# Reading an interface one mutation at a time: a minibinder against an Alistipes peptidase domain

The target is an S24/S26 peptidase domain-containing protein from the bacterium *Alistipes*, and the sequence here may be one domain of it. The family is best known for proteases such as signal peptidases and for LexA-type repressors.

Target sequence: MSKEEVKITLLRAQTDTHVDLPLVGSGVSAGFPSPADDFIEGSIDLNKLLIRDPAATFFARVAGDSMRDDGIYDGNLLVVEKKMKPCEGDIVVCYLNGEFTLKRLEHHDDKIFLMPANPKYQPIEVSPDDELIVWGTVIASINLF

The starting binder is a minibinder of 84 residues.

Starting design: SKYGERMEFPFISLPLMLEFMMDVFLSEKRRLKKKRGILSKEEIREKLRKLREKFRKILEEQGLGEDPDVKKMLEEMKKEIEDV

Co-folded model of the target and the binder:
């Protein structure tokens, strides 16, 4: 991270807006006429789907491709939830040795590894001498075309 | 970034942002203190003062320069600099 290129925009999370979209409880076959309307069993509220705890939720825009093979692309907007203890296999937004990074958290042999999902990048072993701060776990990645 | 990403945080609450700013500040203080064989105490203080000023400017640009929690965080950073 360049020290002068951290850009932070403060916005209150809007969590009281309700948008109902039909959910289909069974699979839908694309390209054929279907009784899919017969399977609509409810609605989806995207805020409720994406934001479990508004006070602990923030959004991060990623520039880079180290998690490409896990479906996180350059320019994606991440929905991130602050956790005190991330779980094995979580994709974490963290601050390591003065740099922000996005990696999968894994434990091997009592050691912590930050794993990319892109062959161009090497796993990062986190040592006791490293300054690792995990800010949160990625709940969703949004790719807007 | 040497890890392949650059991150921006376009939507974050003030409490979380202040927590993260303090996290970054303390992490940088610890990293700089590990370099005491290369950096003097005053050099470390100056680097931390610059970091604190960058955070202050970001918050001021958002209209938050007079927020009590912002002032408290900035004062805590000042004390941490003096404790180097």

In the model, the binder lays a strand, roughly residues 6 to 11, along the target's strand from Phe58 to Ala63. Binder Arg6, Glu8 and Phe11 make backbone hydrogen bonds there with target Ala63, Arg61 and Phe59. Binder Phe9 sits on a greasy patch of target Phe58, Ala60, Phe100 and Trp135. The binder's first helix then crosses the site, with Phe20 and Val24 over the target's Trp135, and Glu19, Arg30 and Lys34 paired with target Lys82 and Glu131.

All the structures and binding outcomes described here are computational predictions, not laboratory measurements, and they would need experiments to confirm them.

## Glutamate for Arg6, phenylalanine for Met7, glutamate for Pro10

These three mutations fall on the binder's pairing strand. Arg6 rests on the target's Ala63 and shares a backbone hydrogen bond with it. Met7 touches target Val62, Val93 and Phe100, while Pro10 lies against Ala60 and Arg61.

The triple variant is expected to be a far stronger binder than the start. It becomes the best design so far, and all three mutations are carried forward. Glu6 keeps the backbone bond to Ala63. Phe7 reaches target Val62, Phe100, Thr101 and Leu102. Glu10 gains a salt bridge with target Arg61 and a backbone hydrogen bond with Phe59. The new charge pairing probably contributes, but the three mutations arrived together and cannot be ranked.

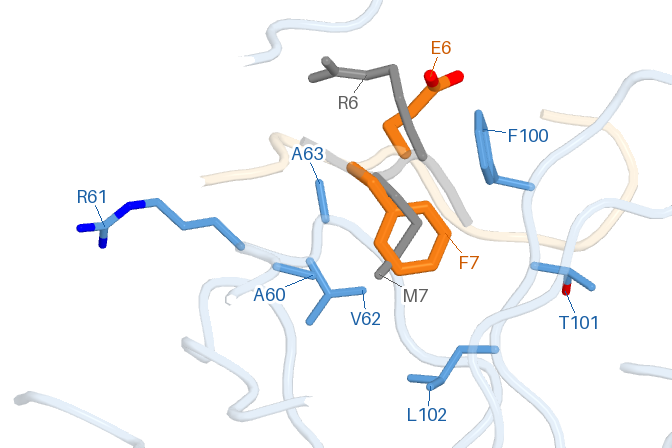
Glutamate in place of Arg6 and phenylalanine in place of Met7, with the old side chains in gray, the new ones in orange and target residues including Val62, Phe100 and Leu102 in blue. The close-ups each come from a single predicted structure, whose polar contacts are dashed; the text goes by what most predictions agree on, which may be fewer bonds.

## Lysine for Phe11, valine for Leu16, glutamine for Phe20

Phe11, on the strand, packs against target Ile8 and Phe58 and makes backbone hydrogen bonds with Thr9 and Leu11. On the helix, Leu16 touches Ala56, Thr57, Phe58 and Lys82 of the target, and Phe20 touches Ile8, Phe100 and Trp135.

By the score, this variant is far inferior to the best design so far, which stays unchanged. The model no longer settles on a dependable placement for the binder, so there are no new contacts to interpret. A likely cause is that two aromatic side chains gave way to polar ones at a greasy surface, though the share of each mutation is unknown.

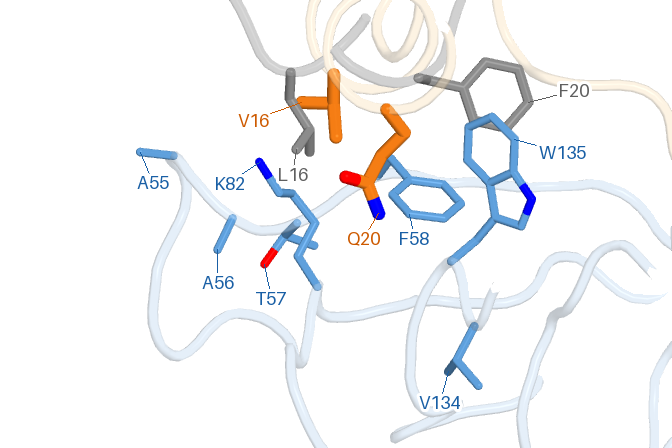
Valine in place of Leu16 and glutamine in place of Phe20, near target residues Phe58, Lys82 and Trp135.

## Methionine for Phe7, isoleucine for Arg30, methionine for Leu64

The binder's Phe7 packs against target Val62, Phe100, Thr101 and Leu102. Arg30, on the helix, forms a salt bridge with target Glu131, and Leu64, in a loop, leans on target Leu10.

Together the three are predicted to be harmful, and none is kept. Met7 loses Val62 and Leu102 while picking up Val93. Ile30 still touches Glu131 but cannot pair with its charge, and Met64 keeps its contact with Leu10. The lost salt bridge is a plausible part of the cost, but no single mutation can be blamed.

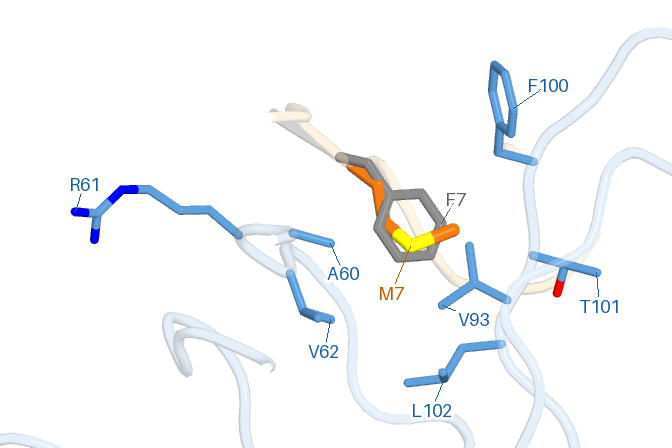
Methionine in place of Phe7, near target residues Val62, Val93, Phe100 and Leu102.

## Aspartate for Glu8, lysine for Glu10, glutamate for Arg31

Glu8 touches target Lys7 and shares backbone hydrogen bonds with Arg61. Glu10 holds its salt bridge with Arg61, and Arg31, on the helix, rests against target Asn97.

The variant is expected to be a weaker binder than the best design so far, which stands. Asp8 preserves the contacts of Glu8. Lys10 keeps the backbone bond to Phe59 but loses the salt bridge, and Glu31 now sits close to the target's Glu131. The two charge reversals, each placing like near like, are the probable trouble.

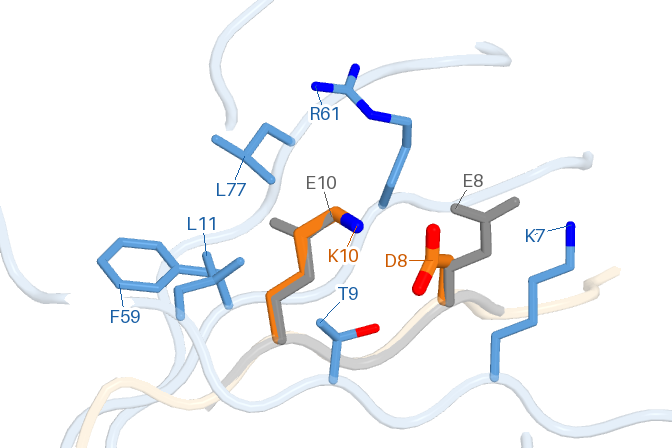
Lysine in place of Glu10 and aspartate in place of Glu8, near target residues Lys7, Phe59 and Arg61.

## Glutamine for Lys2, aspartate for Glu10, methionine for Arg31

Lys2, near the start of the binder, makes only slight contact with target Glu99. Glu10 has its salt bridge with Arg61, and Arg31 its contact with Asn97.

The combination is predicted to be neutral, so the best design so far is unchanged. Gln2 forms hydrogen bonds with Glu99 through both backbone and side chain. Met31 spreads over Asn97, Gly98 and Glu131. Asp10, one carbon shorter than glutamate, no longer reaches Arg61. Gains at two positions may be offsetting a loss at the third.

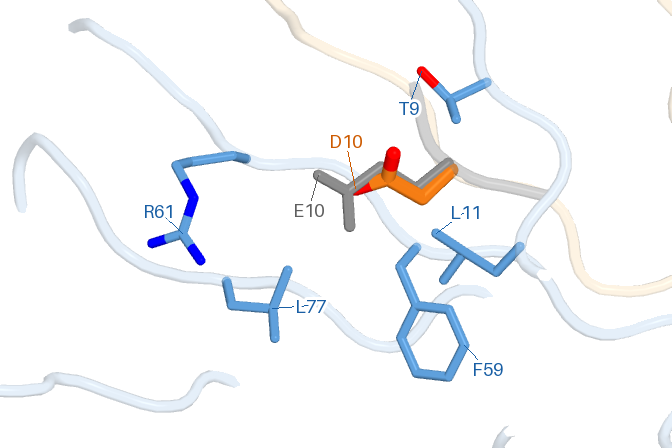
Aspartate in place of Glu10, near target residues Leu11, Phe59 and Arg61.

## Glutamate for Phe9, glutamine for Phe11, histidine for Gln62

Phe9 is buried among target Val6, Phe58, Ala60, Val93 and Phe100, with backbone bonds to Lys7 and Thr9. Phe11 packs on Ile8 and Phe58. Gln62, on the second helix, uses its side chain to hydrogen-bond to the backbone of target Ile8 and Leu10.

The change is predicted to weaken binding severely, and nothing is carried forward. Once more the model finds no placement it can trust. Putting a charge and a polar group where two aromatic rings met a greasy surface is the likely reason; the role of His62 can't be separated.

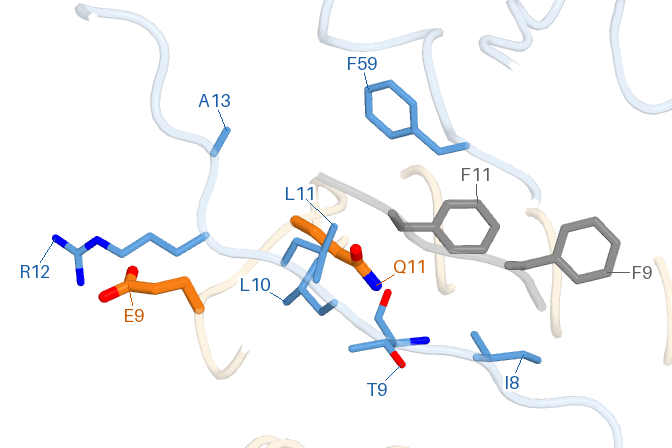
Glutamate in place of Phe9 and glutamine in place of Phe11, with the variant laid onto the earlier design's pose, near target residues Ile8, Thr9, Leu11 and Phe59.

## Alanine for Tyr3

This mutation stands alone. Tyr3 packs against target Leu96, Glu99, Thr101 and Ile124, and its backbone hydrogen-bonds to Lys103.

The variant is inferior by the score, so Tyr3 stays. Ala3 has little more than a faint contact with Glu99, and the backbone bond is gone too. Alanine is probably just too small to cover the surface the tyrosine occupied.

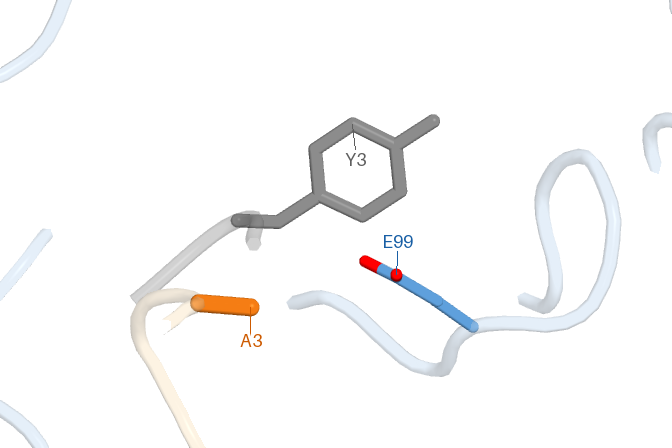
Alanine in place of Tyr3, with the old binder laid onto the new pose, near target residue Glu99.

## Leucine for Phe20

Phe20 on the helix packs against the target's Ile8, Phe100 and Trp135. Leucine is greasy as well, but smaller and not aromatic.

This single mutation is predicted to be beneficial, and the variant becomes the best design so far. Leu20 touches target Phe58, Lys82 and Trp135. Around it, binder Phe9 gains contacts with Ile8 and Trp135, and Phe11 also reaches Trp135. The smaller side chain may leave more room for those two rings.

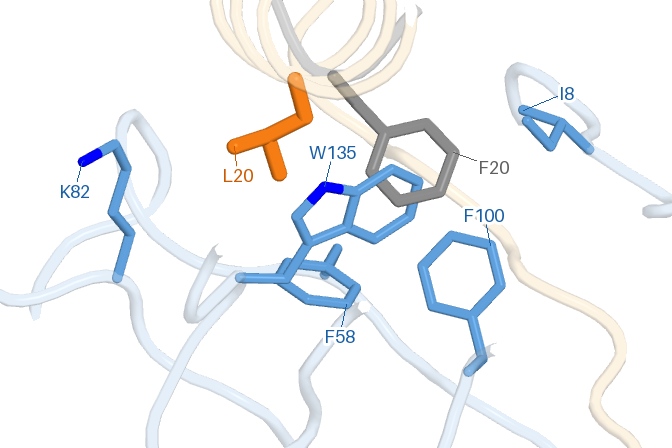
Leucine in place of Phe20, near target residues Ile8, Phe58, Lys82, Phe100 and Trp135.

## Tyrosine for Val24

Val24, one helical turn beyond Leu20, packs against Tyr95 and Trp135 of the target.

Tyrosine here is predicted to be deleterious, and valine is retained. That isn't obvious from the contacts: Tyr24 keeps both partners and adds Phe100. The larger side chain may fit less comfortably, but the contacts alone don't show it.

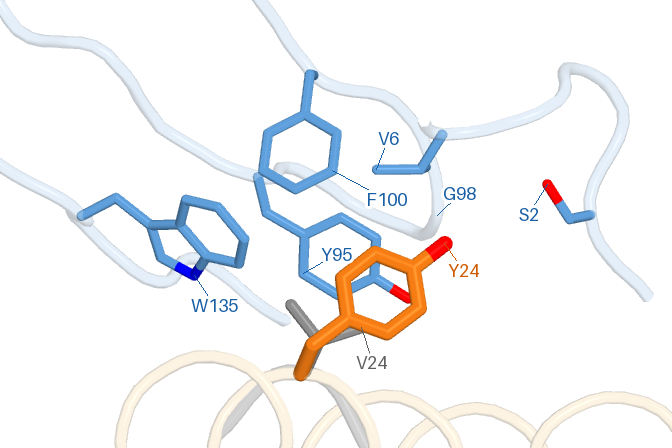
Tyrosine in place of Val24, near target residues Tyr95, Phe100 and Trp135.

## Proline for Ile12, asparagine for Ser13, threonine for Val24

Ile12, in the loop between strand and helix, nestles among target Leu11, Ile51, Pro54 and Phe59. Ser13 touches Ala55, and Val24 covers Tyr95 and Trp135.

This variant is expected to be a weaker binder, and the best design so far remains in place. Pro12 touches only Phe58 and Phe59. Asn13 gains a side-chain hydrogen bond to the backbone of Ala55, and Thr24 gains one to Trp135. Those polar gains evidently don't make up the difference; the greasy contacts lost at position 12 may be why.

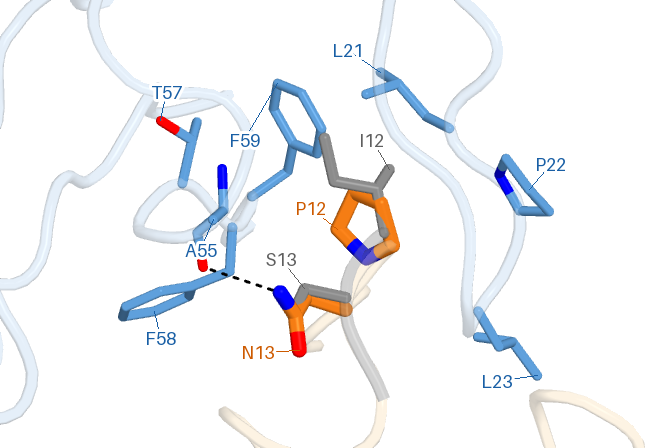
Proline in place of Ile12 and asparagine in place of Ser13, near target residues Ala55, Phe58 and Phe59.

## Glycine for Leu26

Leu26 is on the first helix but has no lasting contact with the target.

Glycine is predicted to be neutral here, and the best design so far is kept. Gly26 has no target contact either, which fits the result. Glycine generally loosens helices, however, so a neutral binding prediction is no promise about folding.

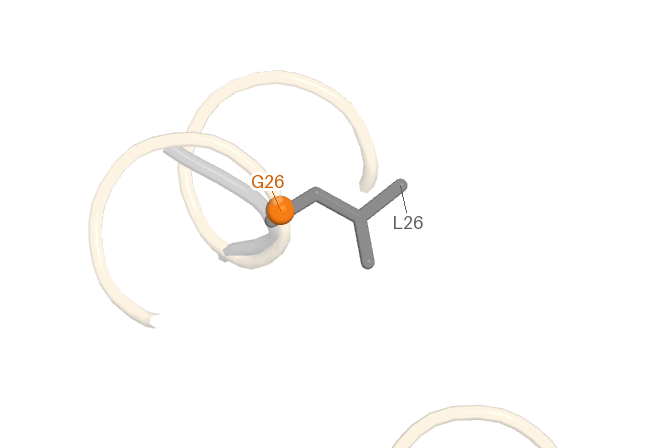
Glycine in place of Leu26, with no target residue close enough to be drawn.

## Threonine for Val24, glutamine for Arg45, phenylalanine for Met77

Val24 has its contacts with Tyr95 and Trp135. Arg45 and Met77, on the second and third helices, have no steady contact with the target.

The score barely separates this variant from the best design so far, which is not replaced. Thr24 stays against Tyr95 and swaps its packing on Trp135 for a hydrogen bond, a trade that may come out even. The other two positions remain away from the target.

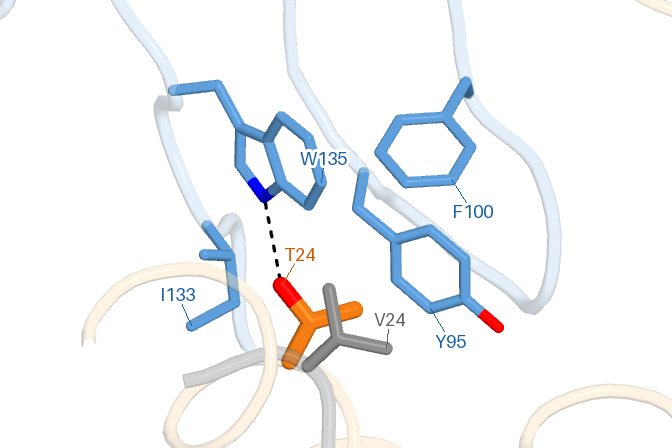
Threonine in place of Val24, near target residues Tyr95, Phe100 and Trp135.

## Threonine for Val24, glycine for Leu26, phenylalanine for Met77

Here the mutation at Val24, which faces Tyr95 and Trp135, is joined by two at positions without target contact.

The set is predicted to be harmless but no improvement, so nothing changes. Thr24 again pairs contact with Tyr95 and a hydrogen bond to Trp135. Gly26 and Phe77 touch nothing on the target, in keeping with their apparently small influence.

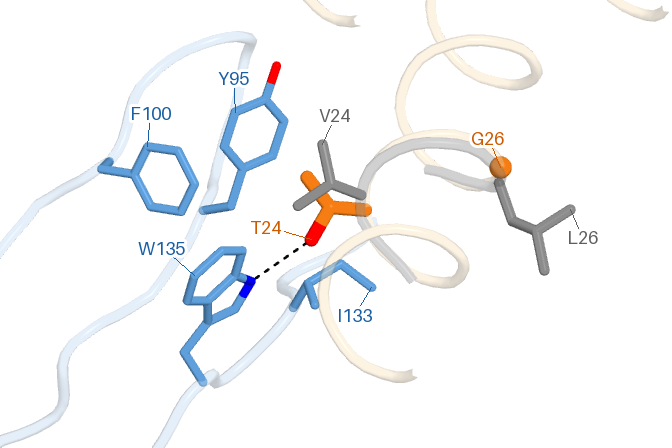
Threonine in place of Val24 and glycine in place of Leu26, near target residues Tyr95, Ile133 and Trp135.

## Glutamate for Lys2, phenylalanine for Ile12, alanine for Leu20

Lys2 now lies against target Glu99, with a backbone hydrogen bond to it. Ile12 fills its niche of Leu11, Ile51, Pro54 and Phe59, and Leu20 covers Phe58, Lys82 and Trp135.

By the score the variant is far inferior, and all three mutations are dropped. Glu2 loses its hold on Glu99, Phe12 gives up Ile51 and Pro54, and Ala20 retains only Trp135. Lost greasy contact and a like charge near Glu99 could both matter, in unknown proportions.

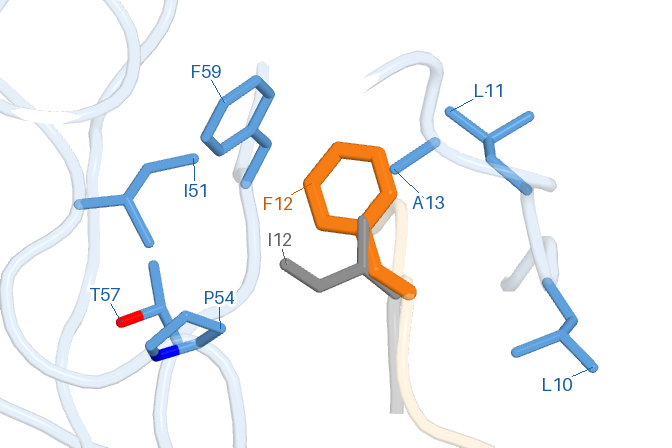
Phenylalanine in place of Ile12, near target residues Leu11, Ala13, Ile51, Pro54 and Phe59.

## Tyrosine for Ser1, leucine for Glu10, tryptophan for Leu64

Ser1 hydrogen-bonds to target Glu99. Glu10 has its salt bridge with Arg61, and Leu64 packs on Leu10.

The combination is predicted to be harmful, leaving the best design so far as it was. Tyr1 scarcely meets Glu99, and Trp64 still packs on Leu10. Leu10 of the binder gains greasy contact with target Thr9 and Phe59 but cannot pair with Arg61's charge, a likely contributor to the loss.

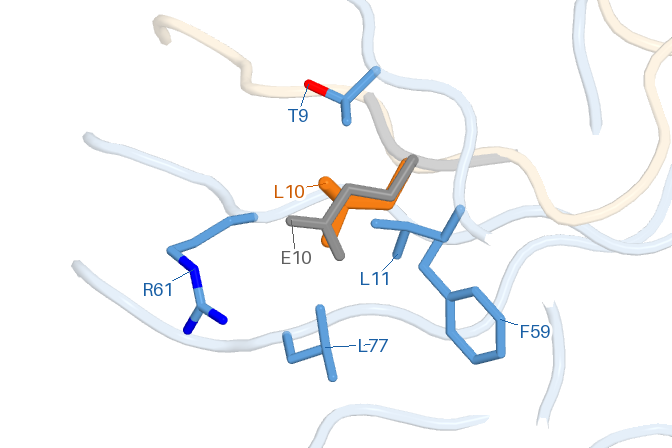
Leucine in place of Glu10, near target residues Thr9, Leu11, Phe59 and Arg61.

## Arginine for Glu28

Glu28, on the helix, packs against target Tyr95 and hydrogen-bonds to it.

Arginine is predicted to weaken binding, and Glu28 is retained. Arg28 finds no steady partner on the target, although binder Arg31 gains a hydrogen bond to Asn97. Losing the link to Tyr95 is the simplest explanation.

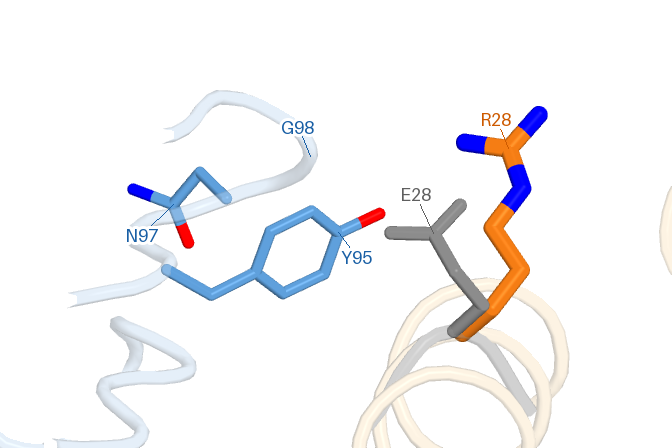
Arginine in place of Glu28, near target residues Tyr95, Asn97 and Gly98.

## Tryptophan for Glu6

Glu6 shares a backbone hydrogen bond with target Ala63, while its side chain lies near the like-charged Glu4.

The swap makes no real difference by the score, and Glu6 stays. Trp6 keeps the backbone bond. The like charges are no longer close, but Ser1 and Tyr3 each lose a hydrogen bond to the target, so gains and losses may cancel.

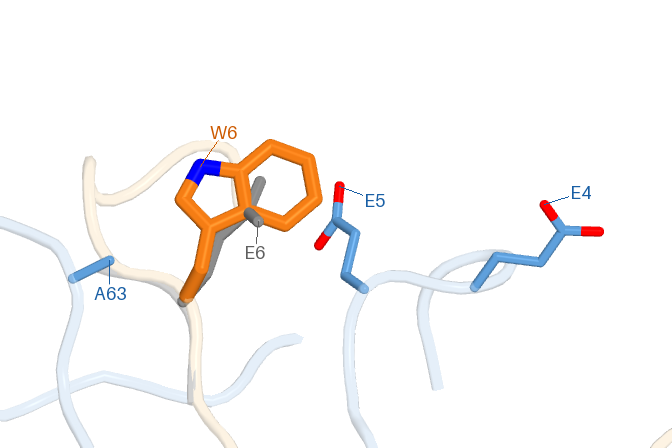
Tryptophan in place of Glu6, near target residues Glu4, Glu5 and Ala63.

## Leucine for Phe11

Phe11 packs on target Ile8, Phe58 and Trp135, with backbone bonds to Thr9 and Leu11. Leucine keeps the greasy character but not the ring.

It is predicted to be strongly deleterious, and Phe11 is kept. Leu11 holds both backbone bonds, Ile8 and Phe58, but misses Trp135. Nearby, binder Ile12 loses Leu11 and Ile51, and Leu14 loses Leu10. The smaller, non-aromatic side chain probably fills the site less well.

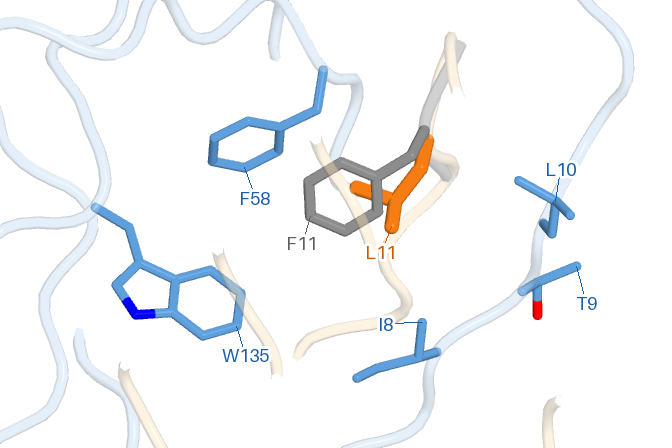
Leucine in place of Phe11, near target residues Ile8, Phe58 and Trp135.

## The best design overall

The best design carries four changes from the start: Glu6, Phe7, Glu10 and Leu20. It is predicted to bind far more strongly than the starting design.

Final design: SKYGEEFEFEFISLPLMLELMMDVFLSEKRRLKKKRGILSKEEIREKLRKLREKFRKILEEQGLGEDPDVKKMLEEMKKEIEDV

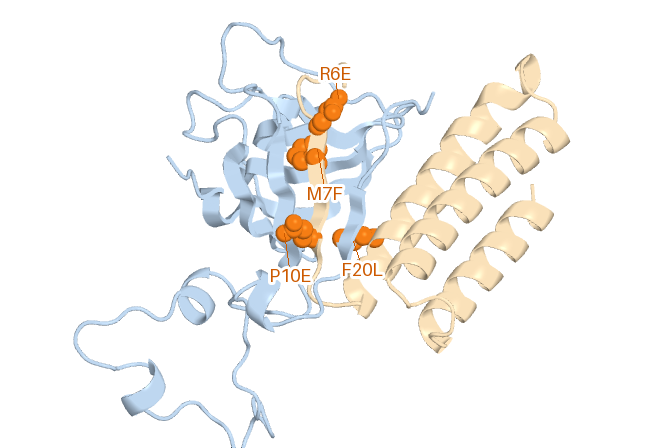
The whole final complex, with the target in pale blue, the binder in pale orange and the side chains that differ from the start as orange spheres.

## What this target wants from a binder

The predictions favor a strand paired with the target's Phe58 to Ala63 edge, with aromatic side chains facing the greasy patch around Ile8, Phe58, Phe100 and Trp135. Position 11 is the clearest case: even leucine, tested alone, costs a great deal. Phe9 looks equally at home, though it was only replaced alongside other residues. Phe7 is favored over methionine, again only in combinations.

Greasy does not always mean large. Position 20 prefers leucine to phenylalanine, and the variants with glutamine or alanine there fared badly in company. Position 24 suits valine, tolerates threonine in some combinations and disfavors tyrosine. Ile12 seems well matched to its niche, since variants with proline or phenylalanine there did worse, though never alone.

Charge should answer charge. An acidic residue at position 10 suits target Arg61, with lysine and leucine appearing only in weaker variants. Basic residues at 30 and 34 face Glu131, and adding acid near it, or near Glu99, is best avoided. At the edges, Tyr3 and Glu28 earn their places through target Leu96, Lys103 and Tyr95, as their single replacements show. Positions away from the target, such as 26, offer little predicted gain in binding and are better chosen for a sound fold.